Side-chain changes in a minibinder against a glyoxalase-family protein

The target was a glyoxalase/bleomycin resistance protein/dioxygenase from Pseudomonadota.

Target sequence: MKYSVSIDVPDLAKGIAFYTDVFGVQEVARPIDVYAVLRGSGGQAFGIIQKPEGSEPAPETDDRRHYTRHWTPVHMDIEVDDFDATLDRLTAAGGTVEQVFDMENRPKTAFCADPFGNGFCLMETRD

Starting binder sequence: SEDDIRDQAIYDGLEDPAARRAHRQVKALLKRGVINKEQKNQFLFLLTEGDELFVPQIIKILQ

Co-folded model of the target and the binder:
Amino acid sequence: MKYSVSIDVPDLAKGIAFYTDVFGVQEVARPIDVYAVLRGSGGQAFGIIQKPEGSEPAPETDDRRHYTRHWTPVHMDIEVDDFDATLDRLTAAGGTVEQVFDMENRPKTAFCADPFGNGFCLMETRD
Amino acid sequence: SEDDIRDQAIYDGLEDPAARRAHRQVKALLKRGVINKEQKNQFLFLLTEGDELFVPQIIKILQ
């Protein structure tokens, strides 16, 4: 079984800029004007896809795409080498730090959101 | 044609049947004028980097 992850954003350039500025990921391809493939230092790649605000997310649904923060049943866990510096870049780039967990004898974690309503968990690299 | 020679060399180096299928889809899109040469090169680059899973997913966007 193989899988990939794509993140919906309202504006491709803003989506790429956020993830590159915060995480230092590299855009490795842009095969079409609305889709870019980014790759992290760990070698994993993910997609950024431009979908208009208010667009239909699935057939036969009343739901519409809204790029405001809401609960989602799926999120990424993103492990980074410099947790505190990453949180600073996240905030400077327009992301949100929702809660930080800094407990004794445990790697730091934080619940975060990108500016497009996508929630994710930031994790400090172990060791 | 130098492009066709390069593209065939990429195809010949792909071991995964899904990646080879994706290569054929990309070349067909180019022939039909749905994508241009630069876009074709971007798709084929993904196949050489082991990112072949993205190619059919992105092609669906063009439909």

Every structure and every shift in binding described here was predicted by computation, and none was measured.

Trial 1 made the change Q39Y in the starting design, the first parent (the best design so far). Binder Gln39, on helix 3, lay against the target's Pro31. Predicted affinity fell sharply, and the parent was kept. The variant could not be placed on the target with confidence, perhaps because a rigid aromatic ring was too bulky for the space glutamine had occupied.

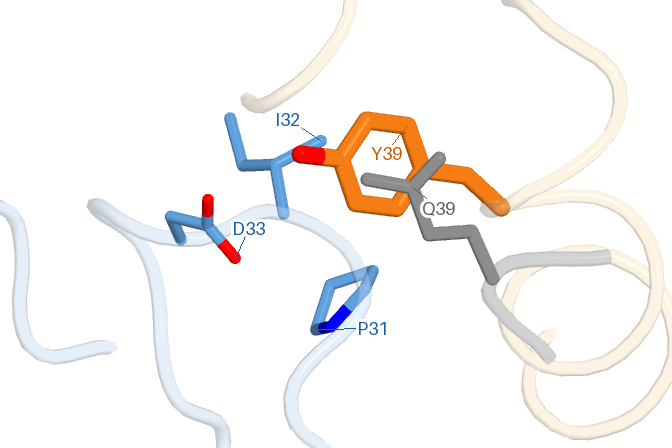
Q39Y near target Pro31, Ile32 and Asp33, with the old side chain gray, the new one orange and target residues blue. In every panel, a dashed line is a polar contact in that particular model; only those that persist from model to model count as bonds in the text.

Trial 2, L62F, replaced a helix 4 leucine that touched Ile32 in a target loop. Predicted affinity fell, so leucine stayed. Phe62 still met Ile32 and found no new partner. The contacts did not explain the loss, though a flat ring may have fitted that branched side chain less well.

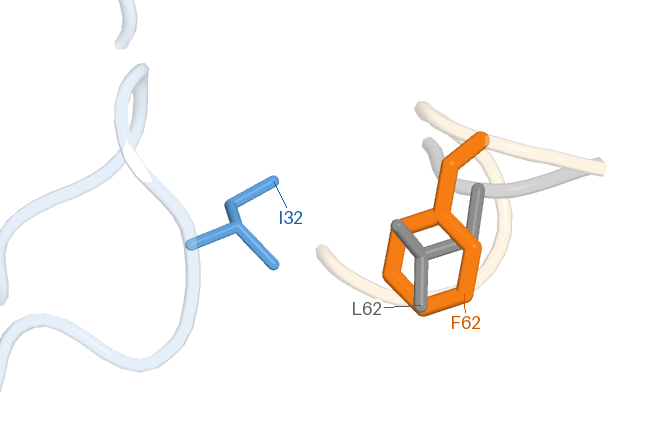
L62F beside target Ile32.

Trial 3 tested F54A on helix 4, where Phe54 rested on target Ser4 and the strand residues Tyr35, Val37, Ala45 and Phe46. The change lowered predicted affinity and was dropped. No reliable binding arrangement emerged. Alanine's methyl group probably left most of this largely nonpolar patch uncovered.

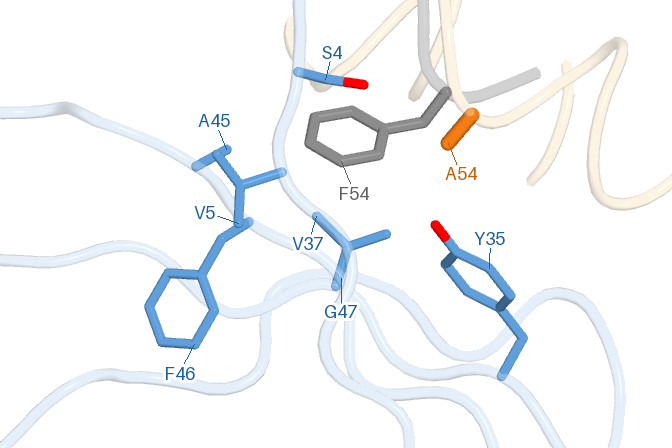
F54A among target residues including Ser4, Tyr35, Val37 and Phe46.

In trial 4, F43L altered a helix 3 phenylalanine that sat against target Pro31 and Ile32. A steep fall in predicted affinity left the parent in place. The variant's position on the target was uncertain. Aromatic faces often stack well on proline rings, and leucine, although hydrophobic, may have been unable to reproduce that fit.

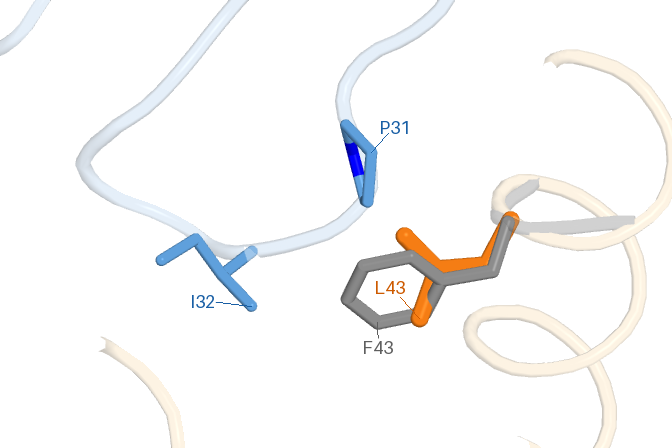
F43L laid onto the parent's pose, beside target Pro31 and Ile32.

Trial 5, F54D, put aspartate in place of the binder ring covering the target patch around Tyr35, Val37 and Ala45. Predicted affinity fell a long way, further than with alanine, and the change was discarded. No dependable pose was found. Besides losing the ring, the variant likely paid for stripping water from a charged group in nonpolar surroundings.

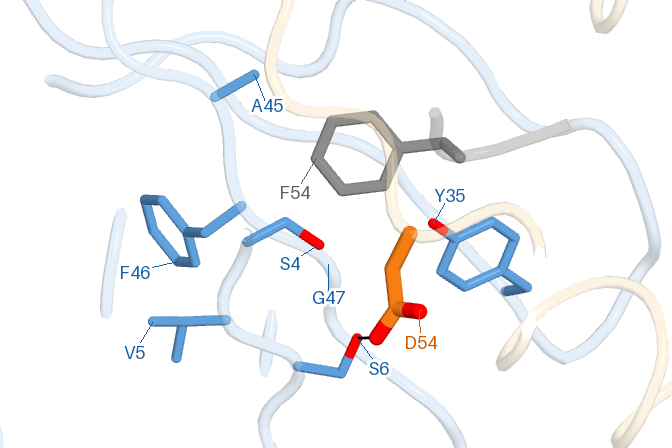
F54D with target residues including Ser4, Ser6, Tyr35 and Ala45.

Trial 6 tried F54L, offering leucine to the same target patch between Ser4 and Phe46. Predicted affinity fell and Phe54 was retained. The modelled complex was again uncertain. Since leucine preserved the nonpolar character, the result suggested that the ring's breadth and flatness mattered too.

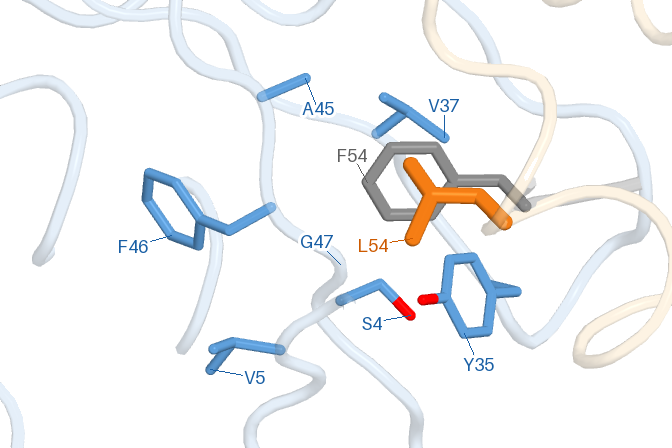
F54L with target residues including Tyr35, Val37, Ala45 and Phe46.

Trial 7, F43S, exchanged the binder ring on target Pro31 and Ile32 for a small polar group. Predicted affinity fell, though less than with leucine, and the parent stood. Ser43 only grazed Pro31. Binder Gln39 reached target Ile32, while binder Phe54 gained a backbone hydrogen bond to target Tyr35 and contact with Gly47. Binder Gln42 and Phe45 lost their packing on target Pro31 and Val28, respectively. The interface may have resettled enough to offset part of the loss.

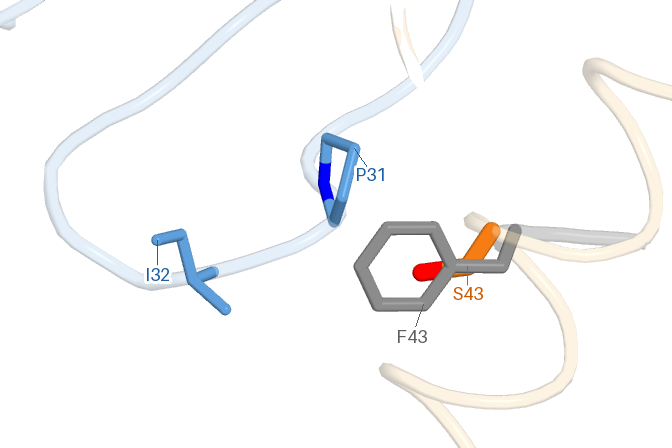
F43S next to target Pro31 and Ile32.

Trial 8 introduced I58M on helix 4, where Ile58 contacted target Pro31, Ile32 and Tyr35. Predicted affinity rose, and this variant became the parent. Met58 kept the same partners. Elsewhere, binder Gln39 gained a hydrogen bond to the backbone of target Pro31, binder Leu46 reached that proline, and binder Phe54 reached target Gly47, although binder Ile61 lost target Ile49. Unbranched, flexible methionine plausibly let both helices settle more comfortably around the target loop.

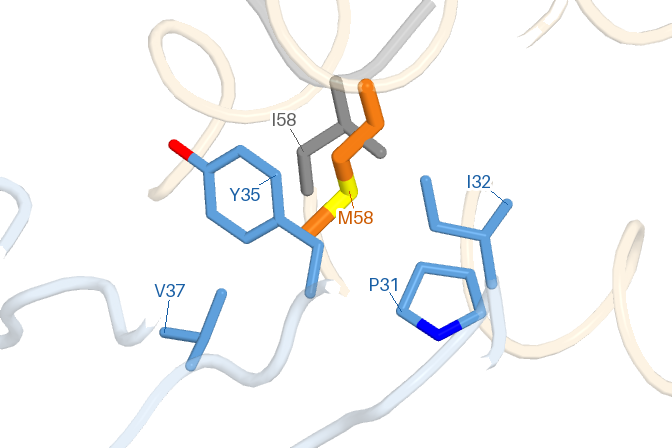
I58M among target Pro31, Ile32, Tyr35 and Val37.

In trial 9, Q42A shortened a helix 3 glutamine that hydrogen-bonded to the backbone of target Arg30 and leaned on Pro31. The result was a rise in predicted affinity, so Q42A joined I58M in the parent. Ala42 still touched Pro31, but the hydrogen bond was gone, as was binder Gln39's packing against that proline. Alanine's strong helix preference may have outweighed these losses, since a hydrogen bond that immobilizes a flexible side chain and displaces water can be worth little overall.

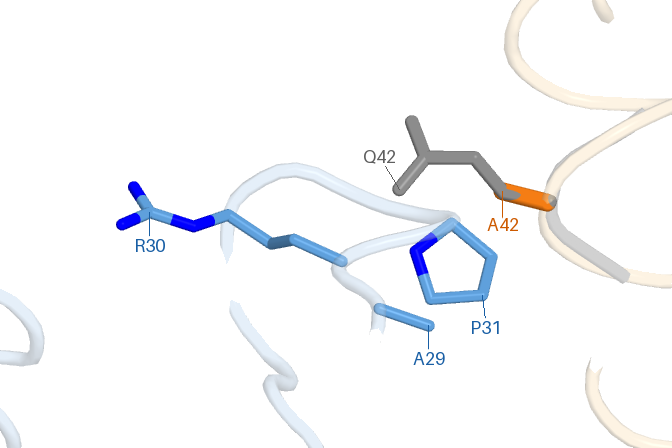
Q42A alongside target Ala29, Arg30 and Pro31.

Trial 10 made E49M on helix 3, at a glutamate that only brushed target Arg39. Predicted affinity fell heavily, and Glu49 stayed. The variant had no trustworthy placement. So faint a contact hardly explained the size of the effect, but opposite charges attract without touching, and the glutamate may have helped orient the binder.

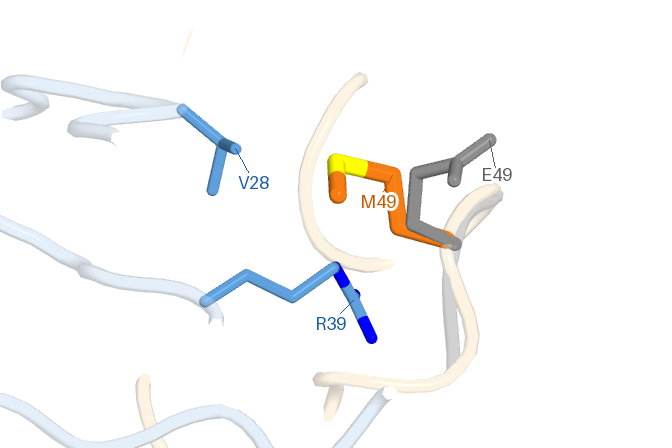
E49M near target Val28 and Arg39.

Trial 11, L46Y, enlarged a helix 3 leucine nestled against target Ala29, Pro31 and Val37. With predicted affinity falling far below the parent's, the change was set aside. How the variant would sit was unclear. Tyrosine's longer ring and polar hydroxyl were probably hard to accommodate on this compact nonpolar surface.

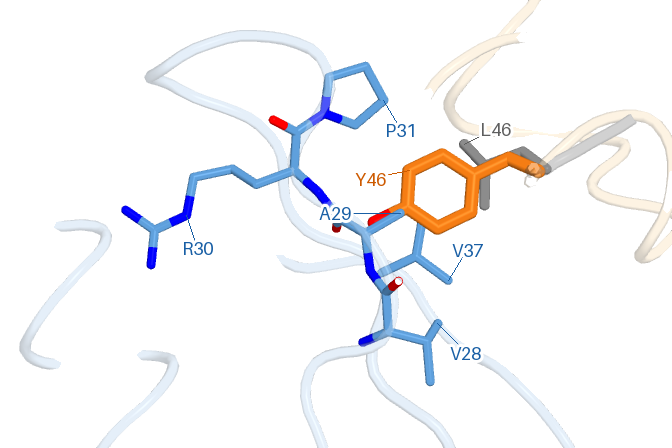
L46Y laid onto the parent's pose, with target residues including Ala29, Pro31 and Val37.

Trial 12 tested Q39E at the binder glutamine that now hydrogen-bonded to the backbone of target Pro31. There was a large fall in predicted affinity, and Gln39 was kept. No convincing complex formed in the model. Glutamate has nearly the same shape but cannot ordinarily donate a hydrogen bond to a backbone carbonyl. Together with Q39Y, this pointed to a preference for a slim, neutral amide.

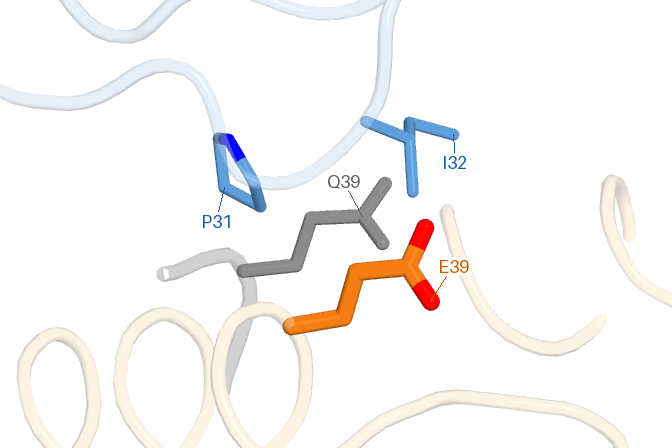
Q39E beside target Pro31 and Ile32.

In trial 13, Q57D replaced a helix 4 glutamine lying against target Tyr35. Predicted affinity held about level, and the change was not adopted. The shorter Asp57 scarcely reached the tyrosine, which suggested that this contact contributed little.

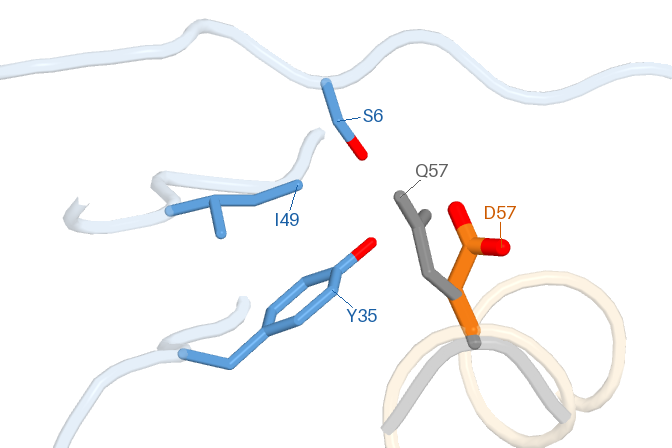
Q57D with target Ser6, Tyr35 and Ile49.

Trial 14 made D16Y in a binder loop, where Asp16 formed a salt bridge with target Lys2. Predicted affinity was essentially unchanged, so the parent remained. Tyr16 found no lasting partner, but the backbone of binder Gly50 gained a hydrogen bond to Lys2. Either that bond compensated or the salt bridge had been of modest value.

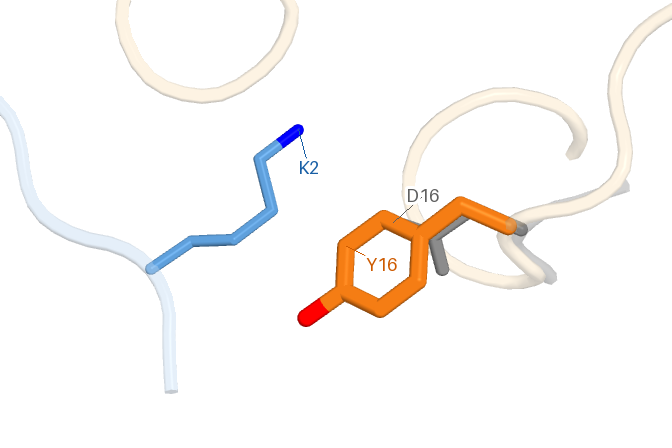
D16Y and target Lys2.

Trial 15, M58E, changed the binder methionine seated against target Pro31, Ile32 and Tyr35. Predicted affinity plunged, and Met58 was retained. The variant lacked a well-defined pose. Glutamate is also unbranched, but it presumably brought an unpaired charge into a site that had accepted nonpolar isoleucine and methionine.

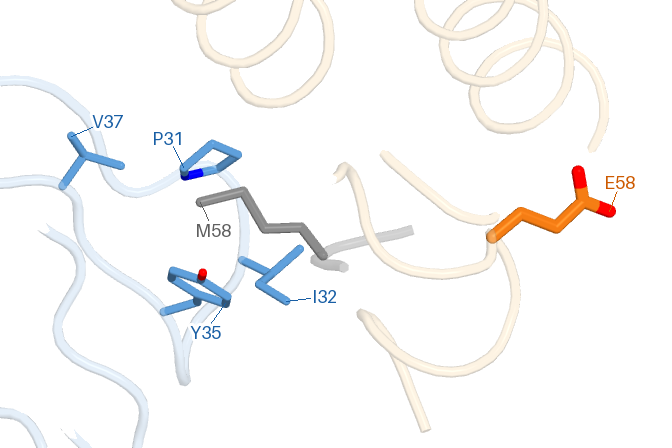
M58E laid onto the parent's pose, among target Pro31, Ile32, Tyr35 and Val37.

Trial 16 tried E49L at the binder glutamate in glancing contact with target Arg39. The parent was kept after predicted affinity fell steeply. Once more the binder could not be positioned reliably. Leucine and methionine both suit helices, so their shared outcome more likely reflected the missing negative charge than a disrupted helix.

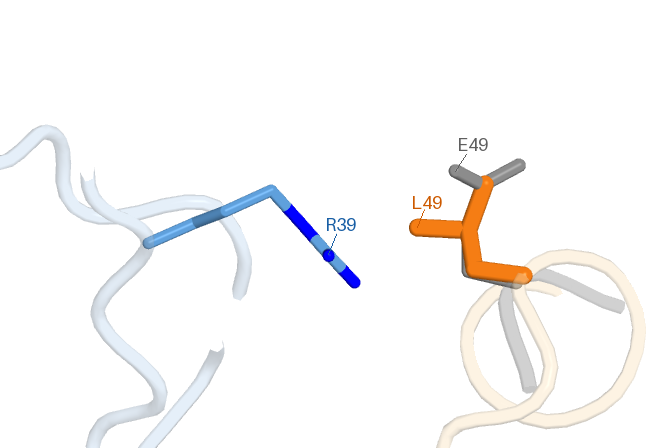
E49L near target Arg39.

In trial 17, F43I substituted isoleucine for the binder ring spanning target Pro31 and Ile32. Predicted affinity fell greatly, and Phe43 stayed. Ile43 touched Pro31 but not Ile32, and binder Leu46 lost its contact with Pro31. Serine had cost less than either leucine or isoleucine, although the parents were not all the same, so an ill-fitting branched group may have been more disruptive than a gap.

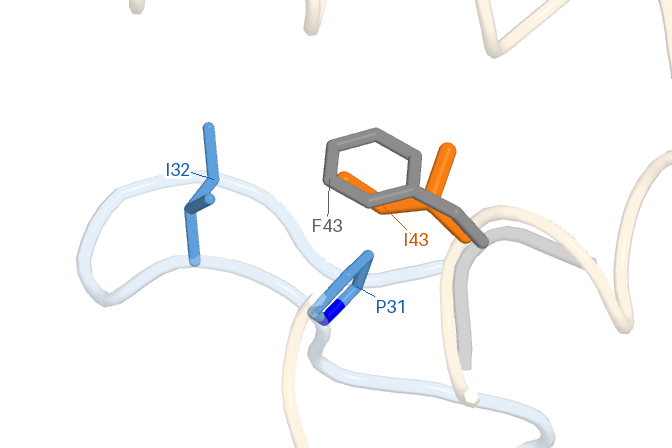
F43I beside target Pro31 and Ile32.

Trial 18 tested F54M, where the binder's ring now covered target Ser4, Tyr35, Val37, Ala45, Phe46 and Gly47. The fall in predicted affinity was large, and the change was dropped. Met54 kept all those partners except Gly47, and binder Glu49 gained a salt bridge with target Arg39. These contacts alone did not account for the result. A thin, flexible chain could probably reach the same residues without filling the space as a ring did.

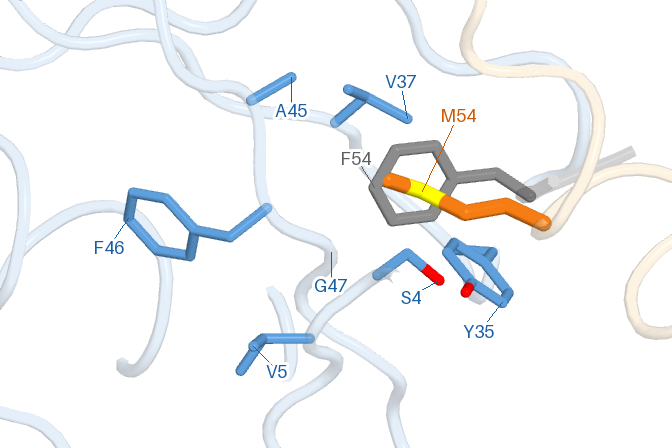
F54M with target residues including Tyr35, Val37, Ala45 and Gly47.

Trial 19, D51L, replaced a helix 4 aspartate that formed a salt bridge with target Arg39. Predicted affinity rose, and the change was carried forward. Leu51 settled against target Ala45, while binder Glu49 took over the salt bridge to Arg39. The binder thus appeared to gain nonpolar packing while still giving the arginine an acidic partner.

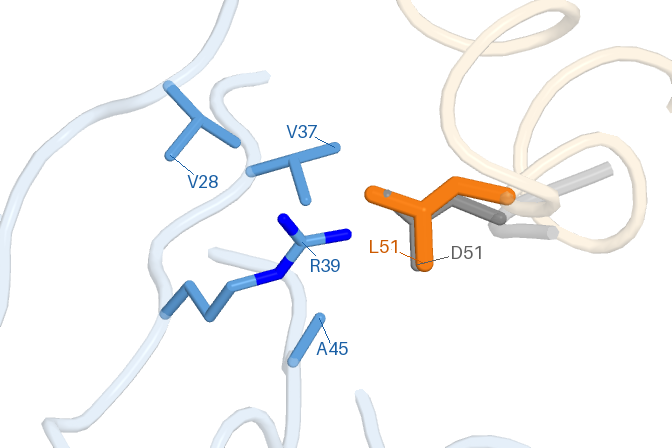
D51L among target Val28, Val37, Arg39 and Ala45.

The best design overall combined I58M, Q42A and D51L. Its predicted affinity was far above that of the starting design, and its interface was modelled with confidence.

Final binder sequence: SEDDIRDQAIYDGLEDPAARRAHRQVKALLKRGVINKEQKNAFLFLLTEGLELFVPQMIKILQ

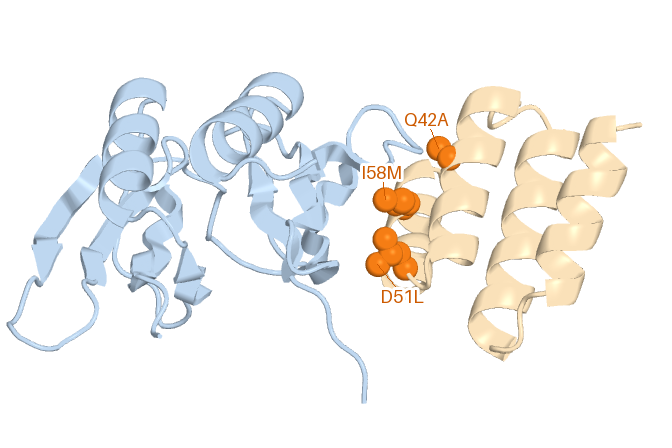
The whole final complex, with the target pale blue, the binder pale orange and the side chains changed by Q42A, D51L and I58M as orange spheres.

The predictions favored a closely fitted nonpolar face on binder helices 3 and 4, anchored by Phe43 on the target's Pro31 and Ile32 and by Phe54 on the target patch around Tyr35, Val37 and Ala45. No replacement tried matched either ring. Around them, the preferred binder residues were flexible Met58, small Ala42 and aliphatic Leu46 and Leu62 against the target loop, with Leu51 on target Ala45. The polar groups that seemed most valuable were the neutral amide of binder Gln39, bonded to the Pro31 backbone, and the acid of binder Glu49, paired with target Arg39. Binder positions 16 and 57 each tolerated the one change tried.

The predictions argued against acidic side chains at binder positions 39, 54 and 58, aromatic bulk at 39, 46 and 62, nonpolar replacements for Glu49, and treating an aliphatic side chain as a stand-in for phenylalanine at 43 or 54.